How does a small protein grip a surface that offers it so many different chemistries? This site on YjgH, a bacterial protein of the RutC family, combines a loop bearing an exposed phenylalanine, a helix of methionines and small residues, and charged groups nearby. A binder must cover the greasy parts while accommodating polar groups that would otherwise face water.

Target sequence: MLDKRTPAAMPTPFAKYSHSVIVPAGTRMLFCSGQLGLGTDGVVPDDVGDQADLCFKAIGLMLADAGMDFADIVRVNAFVTDRAFMAGYMASRDRHMPSPPPASTLMIVSGFTRPEFKVEIEVIAAKRD

Starting design, an 83-residue minibinder: MEELIEIEKRLEKLNAIITIMYGAGGNTNYEELERQYYEVIGEDDDSEFDEESYARYYAEFIRLYARAKELRAEIAAEARRNR

The two are predicted to dock like this:
């Protein structure tokens, strides 16, 4: 069982993330490559939230391939190309993340491989069989 | 159209509020974040810098974000019909 922690000496986050997560010994770990908002139909939607949903759809497939699901996510690293995209990304993230939530990093970056990509998301997951 | 413009203005402000409040959980200078928060929400909003207010702003953002997407889709569909 993942041990998601909010140390008493630190402020409790307003947003849905944990300050840290302890992964127990004997778990399998999954390290996912970053995913971009490209649909299987080859379309990159204009909306950052829709792009994030596509990222999480692909992540869900990688989790399922490993015999895991979103509850097994240890941390989410996300990158958006503009501060204006933060809340839209967060809305998508929060629809997918378990409670209590994983650890999270969100950064503003200058761009990705194509200018229409607004968000990239990667996760690390762990599960004991 | 006027509804969409108003919603997009509100979404921009909500995103700014949420972004400032997002920092509150980290090892950030809370005094500076709190000052920025009260500056952004304005004099007519008496919401405290706390988890309850964050949840309310975030719920409002979620609702308006969905509404804006609906309106943009309606405008696009109407434009295609009127070609």
């Amino acid at each position: 069982m993942l041990d998601k922690r909010t140390p008493a000496a630190m402020p409790t986050p307003f947003a849905k993330y944990s300050h840290s997560v302890i992964v127990p010994a004997g778990t399998r770990m999954l390290f996912c490559s970053g995913q971009l908002g490209l649909g299987t139909d080859g379309v990159v939607p204009d909306d950052v939230g829709d792009q994030a949903d596509l990222c999480f759809k692909a992540i869900g497939l990688m989790l399922a391939d490993a015999g895991m699901d979103f509850a097994d996510i240890v941390r989410v690293n996300a990158f958006v190309t503009d501060r204006a995209f933060m809340a839209g990304y967060m809305a998508s993230r929060d629809r997918h993340m378990p409670s209590p939530p994983p650890a999270s990093t969100l950064m503003i970056v200058s761009g990705f491989t194509r200018p229409e990509f607004k968000v990239e998301i990667e996760v690390i997951a762990a599960k004991r069989d | 159209m006027e509804e969409l413009i108003e919603i997009e203005k509100r979404l921009e402000k909500l995103n700014a509020i949420i972004t400032i409040m997002y920092g509150a959980g980290g090892n950030t200078n809370y005094e500076e974040l709190e000052r920025q928060y009260y500056e952004v929400i304005g004099e007519d909003d008496d919401s405290e810098f706390d988890e309850e207010s964050y949840a309310r702003y975030y719920a409002e953002f979620i609702r308006l974000y969905a509404r804006a997407k609906e309106l943009r889709a309606e405008i696009a569909a109407e434009a295609r019909r009127n070609r």

All structures and binding changes here are computed predictions, and none is measured. Each round makes replacements in the working design, the best so far, and is compared with it.

Q: How would binding shift if the binder took on Y54T/R72L?

A: It would probably weaken greatly. In the binder's third helix, Tyr54 rests against the target's Phe14 and Ala15, while Arg72 only grazes the target's Asp47. The variant cannot be placed reliably, so its contacts are unknown. Losing the ring beside Phe14 seems the likelier cause.

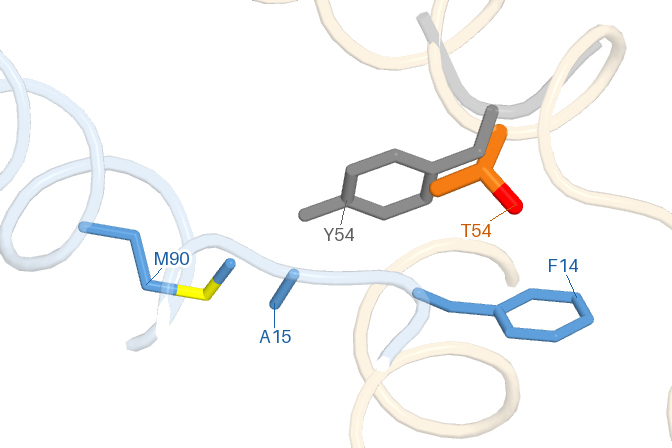
Y54T beside the target's Phe14, Ala15 and Met90, with the old side chain gray, the new one orange and target residues blue. Throughout, dashed lines are the polar contacts of just the one model drawn; a bond that most other predictions lack is treated as absent in the text.

Q: If Y22S/F61P/K69P were made, would binding suffer?

A: Yes, severely, by prediction. Tyr22, in the binder's first helix, touches the target's Ala15, Tyr17 and Met90 and hydrogen-bonds to its Arg93. Binder Phe61 covers target Ala87 and Gly88, and binder Lys69 forms salt bridges with target Asp47 and Asp50. No trustworthy complex emerges. Besides removing these side chains, the round puts two prolines in the third helix, which may distort it.

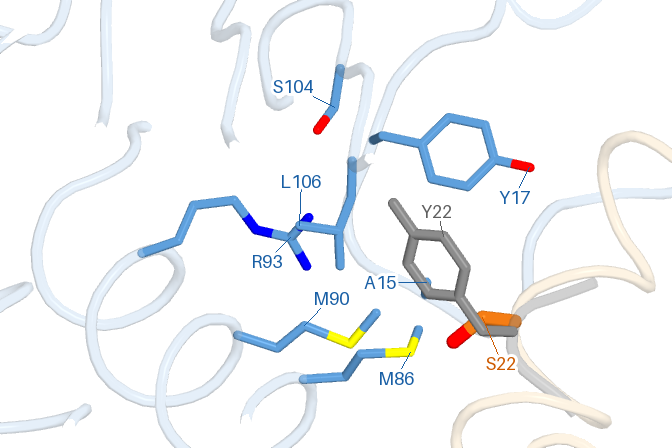
Y22S among target residues including Ala15, Tyr17, Met90 and Arg93.

Q: Would M21L/F61M help or hurt the interaction?

A: Hurt, the prediction says. Leu21 preserves the first helix's contact with target Phe14, but binder Met61 keeps only Ala87 of the pair that phenylalanine covers. The binder's Asn15 and Ile18 also lose contacts along that target helix, although its Tyr65 picks up Ala87. A flat ring may cover an alanine-glycine surface better than a flexible chain does.

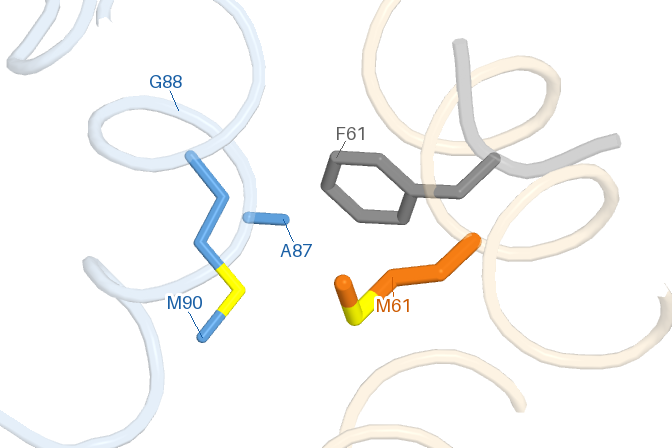
F61M facing the target's Ala87, Gly88 and Met90.

Q: Would swapping the working design for I18L/F49Y/F61Y improve our hit?

A: No, it is a predicted setback. Binder Ile18 sits against target Ala87 and Met90, whereas leucine, branching farther out, merely brushes Ala87. Tyr49, in a binder loop, still meets target Phe14. Tyr61 stays on target Ala87 and trades packing against Gly88 for a hydrogen bond to its backbone. That bond apparently cannot offset the looser fit.

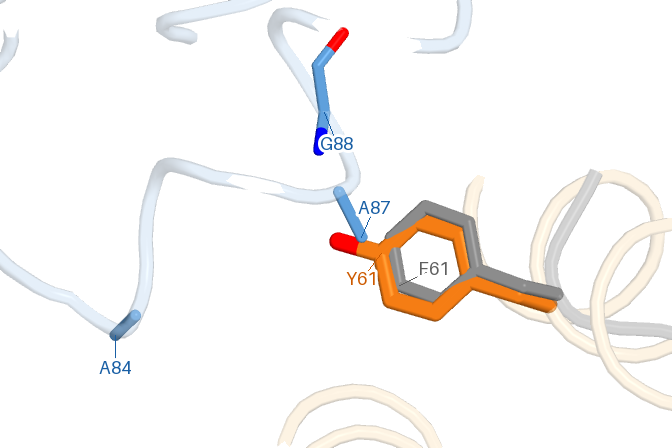
F61Y near the target's Ala84, Ala87 and Gly88.

Q: What would N15S/D50E/Y54N do to binding?

A: It would likely weaken it sharply. Asn15, in the binder's first helix, hydrogen-bonds to the target backbone at Arg83 and Ala87, while the shorter serine bonds only at Ala84. Binder Asn54 gains a bond to target Phe14's backbone but leaves Ala15, and the binder's loop residue 50 loses its faint touch on Phe14. Binder Gly25 also gives up its bond to target His19. The grip appears to loosen on both the target's helix and its loop.

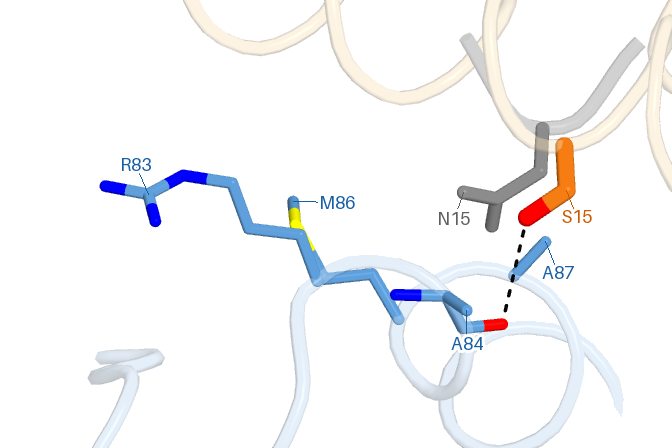
N15S beside the target's Arg83, Ala84, Met86 and Ala87.

Q: Would binding suffer under M21Y/Y54M?

A: Yes, a large loss is expected. Binder Tyr21 still contacts target Phe14, but Met54 hardly reaches it and leaves Ala15. The binder shifts, bringing its Tyr22 and Tyr58 onto Phe14 while its first helix loses contacts with target Arg83, Met86 and Met90. A ring at position 21 seems a poor substitute for one at 54.

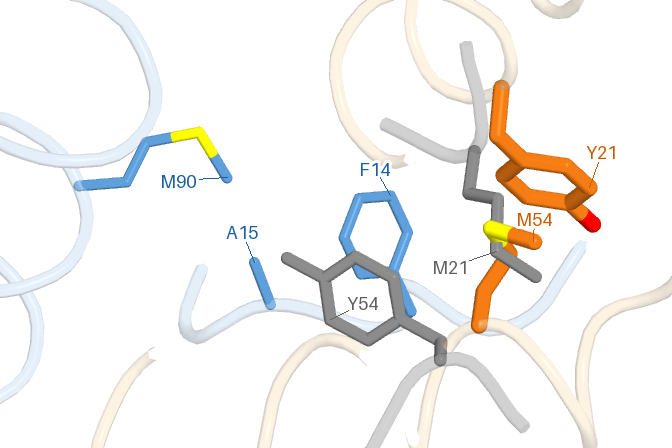
Y54M and M21Y with the target's Phe14, Ala15 and Met90.

Q: Would N15M/F49R/Y65T help or hurt?

A: Hurt, and badly, in the model. Methionine cannot make binder Asn15's hydrogen bonds, and arginine puts a charge where binder Phe49 meets target Phe14. Threonine shortens Tyr65, which reaches from the third helix to target Asp47, Gly49 and Gly88. With no dependable pose, the loss cannot be traced to any one replacement.

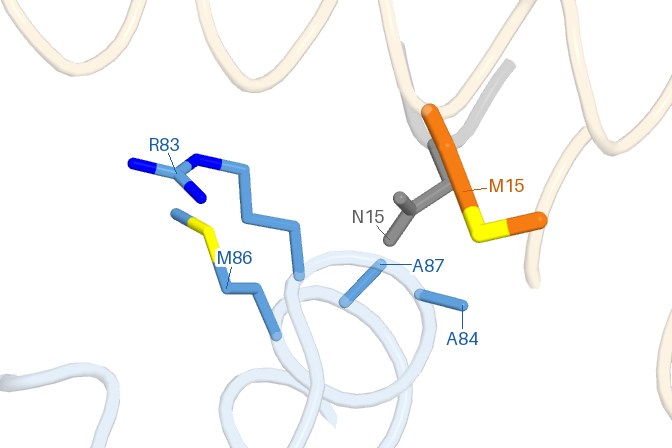
N15M near the target's Arg83, Ala84, Met86 and Ala87.

Q: Would trading the working design for A24W/Y30L/Y65S improve our hit?

A: No, a setback is predicted. Trp24, in a binder loop, keeps alanine's contact with target Phe14, adds Pro11 and bonds to the backbone of Thr12. However, Leu30 in the second helix loses tyrosine's contact with Pro11, Ser65 finds no steady partner, and binder Lys69 lets go of target Asp47. Whatever tryptophan adds seems to be outweighed.

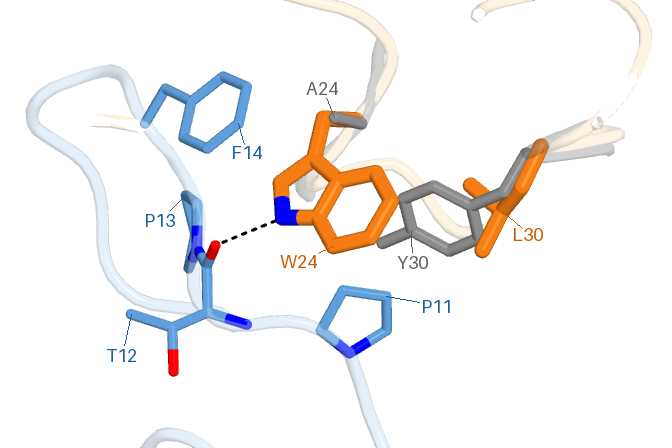
A24W and Y30L along the target's Pro11, Thr12, Pro13 and Phe14.

Q: How would binding shift with I18L/Y54N?

A: It would probably weaken. Binder Leu18 only skims target Ala87 and Met90, and Asn54 again bonds to Phe14's backbone while abandoning Ala15. Binder Tyr22 gains target Met86 and Leu106, but binder Tyr58 stops packing against Met90. Both replacements thin the nonpolar contact, which plausibly explains the decline.

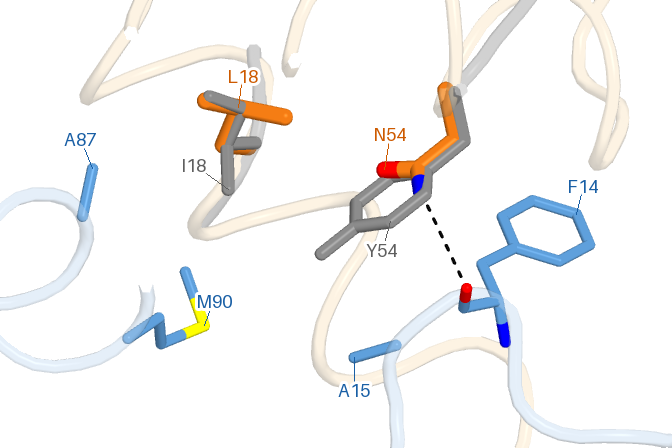
Y54N and I18L with the target's Phe14, Ala15, Ala87 and Met90.

Q: If F49Y/Y65R were made, would binding suffer?

A: Yes, it is expected to. Binder Tyr49 stays on target Phe14. Arg65 forms a salt bridge with target Asp47 and still touches Gly88, but lacks tyrosine's bond to the Gly49 backbone. The binder's Ala24, Gly25 and Lys69 also lose contacts. An exposed salt bridge competes with water, so it may repay little of this.

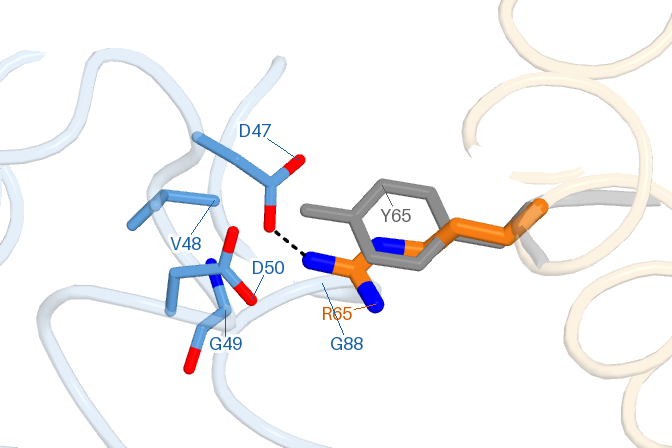
Y65R beside the target's Asp47, Gly49, Asp50 and Gly88.

Q: Would D50N/E51Q/Y58M help or hurt the interaction?

A: Help, according to the prediction, and this variant becomes the working design. Binder Asn50 still just grazes target Phe14, while Gln51, in the third helix, keeps its Phe14 contact and adds a bond to the Pro13 backbone. Binder Met58 gives up tyrosine's hydrogen bonds to target Met90, Ala91 and Asp94 and simply rests on Ala91. Meanwhile binder Tyr54 reaches Met90, and Tyr22 reaches target Leu106. Shedding two charges beside a greasy loop may help, as may letting the neighboring rings settle, but the effects cannot be separated.

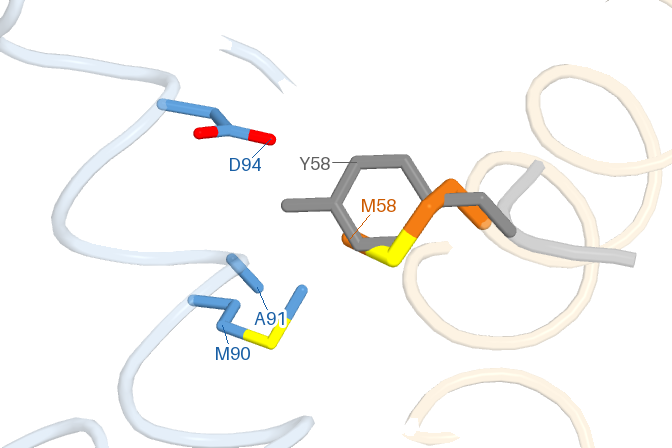
Y58M facing the target's Met90, Ala91 and Asp94.

Q: Would swapping the working design for F49N/Q51I/F61A improve our hit?

A: No, it is a major predicted setback. Asparagine removes a binder ring from target Phe14, isoleucine cannot make Gln51's bond to target Pro13, and alanine leaves little to cover target Ala87 and Gly88. The model finds no convincing placement, perhaps because both patches are stripped at once.

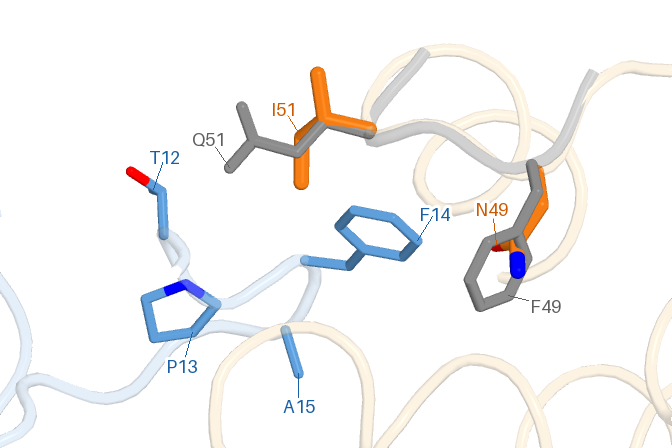
Q51I and F49N, laid onto the working design's pose, by the target's Thr12, Pro13, Phe14 and Ala15.

Q: How would binding shift if the binder took on T19Y/M21L/Y65A?

A: It would probably stay about level, so the working design stands. Tyr19, in the first helix, keeps threonine's contact with target Met86 and adds Arg83, and Leu21 stays on target Phe14. Ala65 loses tyrosine's whole hold on target Asp47 and Gly49. Either gains elsewhere compensate, such as binder Met58 reaching target Met90, or Tyr65 matters less than its contacts suggest.

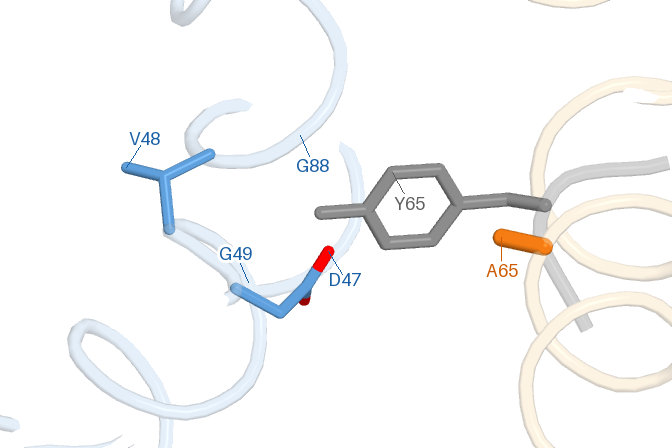
Y65A near the target's Asp47, Val48, Gly49 and Gly88.

Q: If T19V/I62V were made, would binding suffer?

A: No, it is predicted to improve, and both replacements enter the working design. Binder Val19 keeps threonine's shape but presents a methyl instead of a hydroxyl, which should suit its partner, target Met86. Val62, in the third helix, touches target Ala91 more lightly than isoleucine does. Binder Tyr22 gains Met86 and binder Met58 gains Met90, so closer packing around the target's methionines may be the shared benefit.

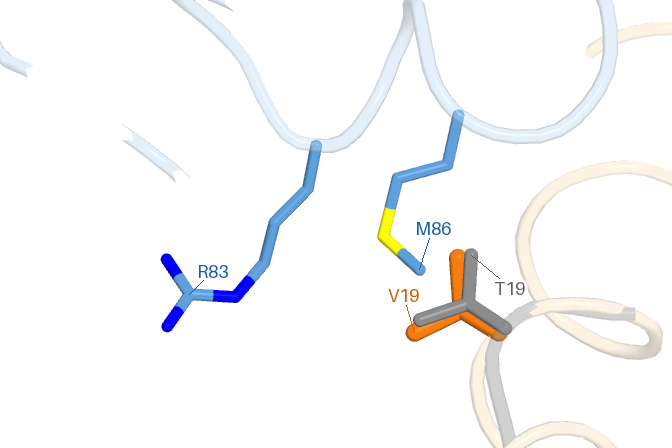
T19V beside the target's Arg83 and Met86.

Q: Would V62L/Y65K help or hurt?

A: Hurt, by prediction. Binder Leu62 restores fuller contact with target Ala91. Lys65 pairs with target Asp47 but drops tyrosine's contacts with Gly49 and Gly88, and binder Lys69 loses its own bridge to Asp47. The new lysine may simply take over a partner that is already engaged.

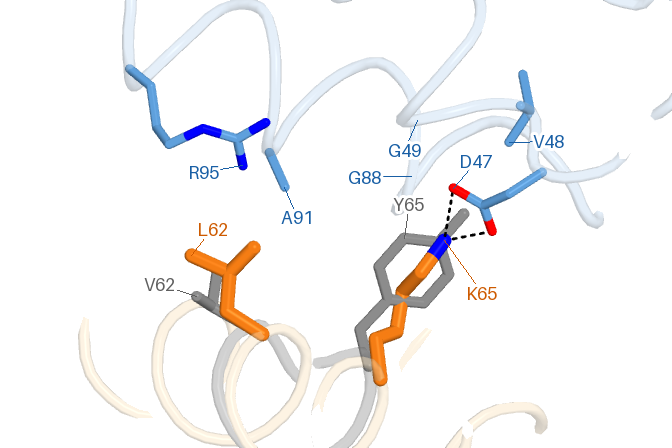
Y65K and V62L with the target's Asp47, Gly49, Gly88 and Ala91.

Q: Would exchanging the working design for V19L/N27W/N50W improve our hit?

A: No, a steep decline is predicted. Binder Leu19 adds target Arg83 to Met86, and Trp27, at a previously idle loop position, reaches target Met10 and Pro11. Trp50 makes no lasting contact. Despite some other gains, binder Ile18 loses target Ala87, and Tyr22 loses target Ala15 and Tyr17. The added bulk may unseat these central residues, though the contacts do not fully explain so large a drop.

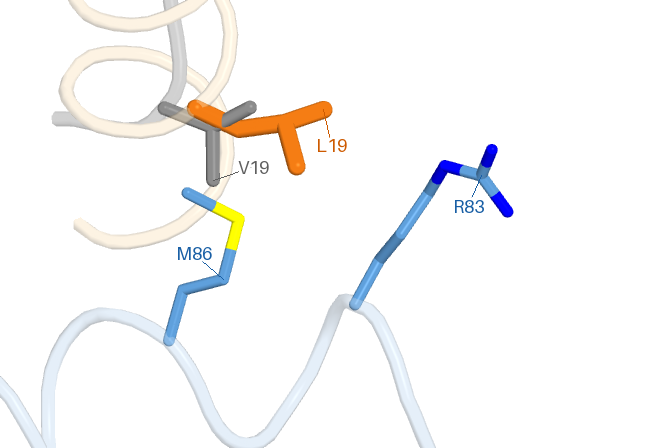
V19L beside the target's Arg83 and Met86.

The best design overall carries T19V/D50N/E51Q/Y58M/I62V. It has a confidently modelled interface and is predicted to bind far better than the starting design.

Final sequence: MEELIEIEKRLEKLNAIIVIMYGAGGNTNYEELERQYYEVIGEDDDSEFNQESYARYMAEFVRLYARAKELRAEIAAEARRNR

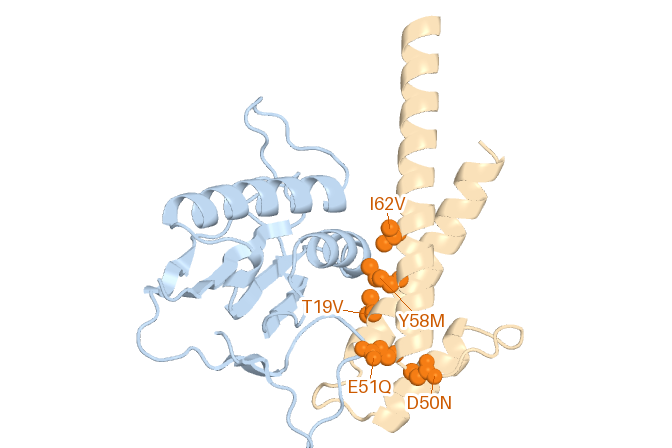
The whole final complex, with the target pale blue, the binder pale orange and the side chains that differ from the start as orange spheres.

Q: What does this target want from a binder?

A: The predictions favor close nonpolar packing on two patches, though every round combines replacements, so single-position preferences are inferences. Around the target's Phe14 and Ala15, they favor the binder's aromatic Tyr54 and Phe49, supported by Met21 and Ala24, with neutral amides at 50 and 51. Along the target helix from Arg83 to Ala91, they favor Asn15 for backbone hydrogen bonds, branched Ile18 and Val19, a flat Phe61, and nonpolar Met58 and Val62. Binder Tyr22 links the patches. At the acidic edge, binder Lys69 pairs with target Asp47 and Asp50, and Tyr65 is suitable but apparently dispensable.

The predictions discourage giving up the ring at binder position 54, altering Phe61 or Asn15, using leucine at 18, adding a positive charge at 65, putting prolines in the third helix, and adding several bulky residues at once. An extra hydrogen bond or salt bridge seldom appears to make up for lost packing.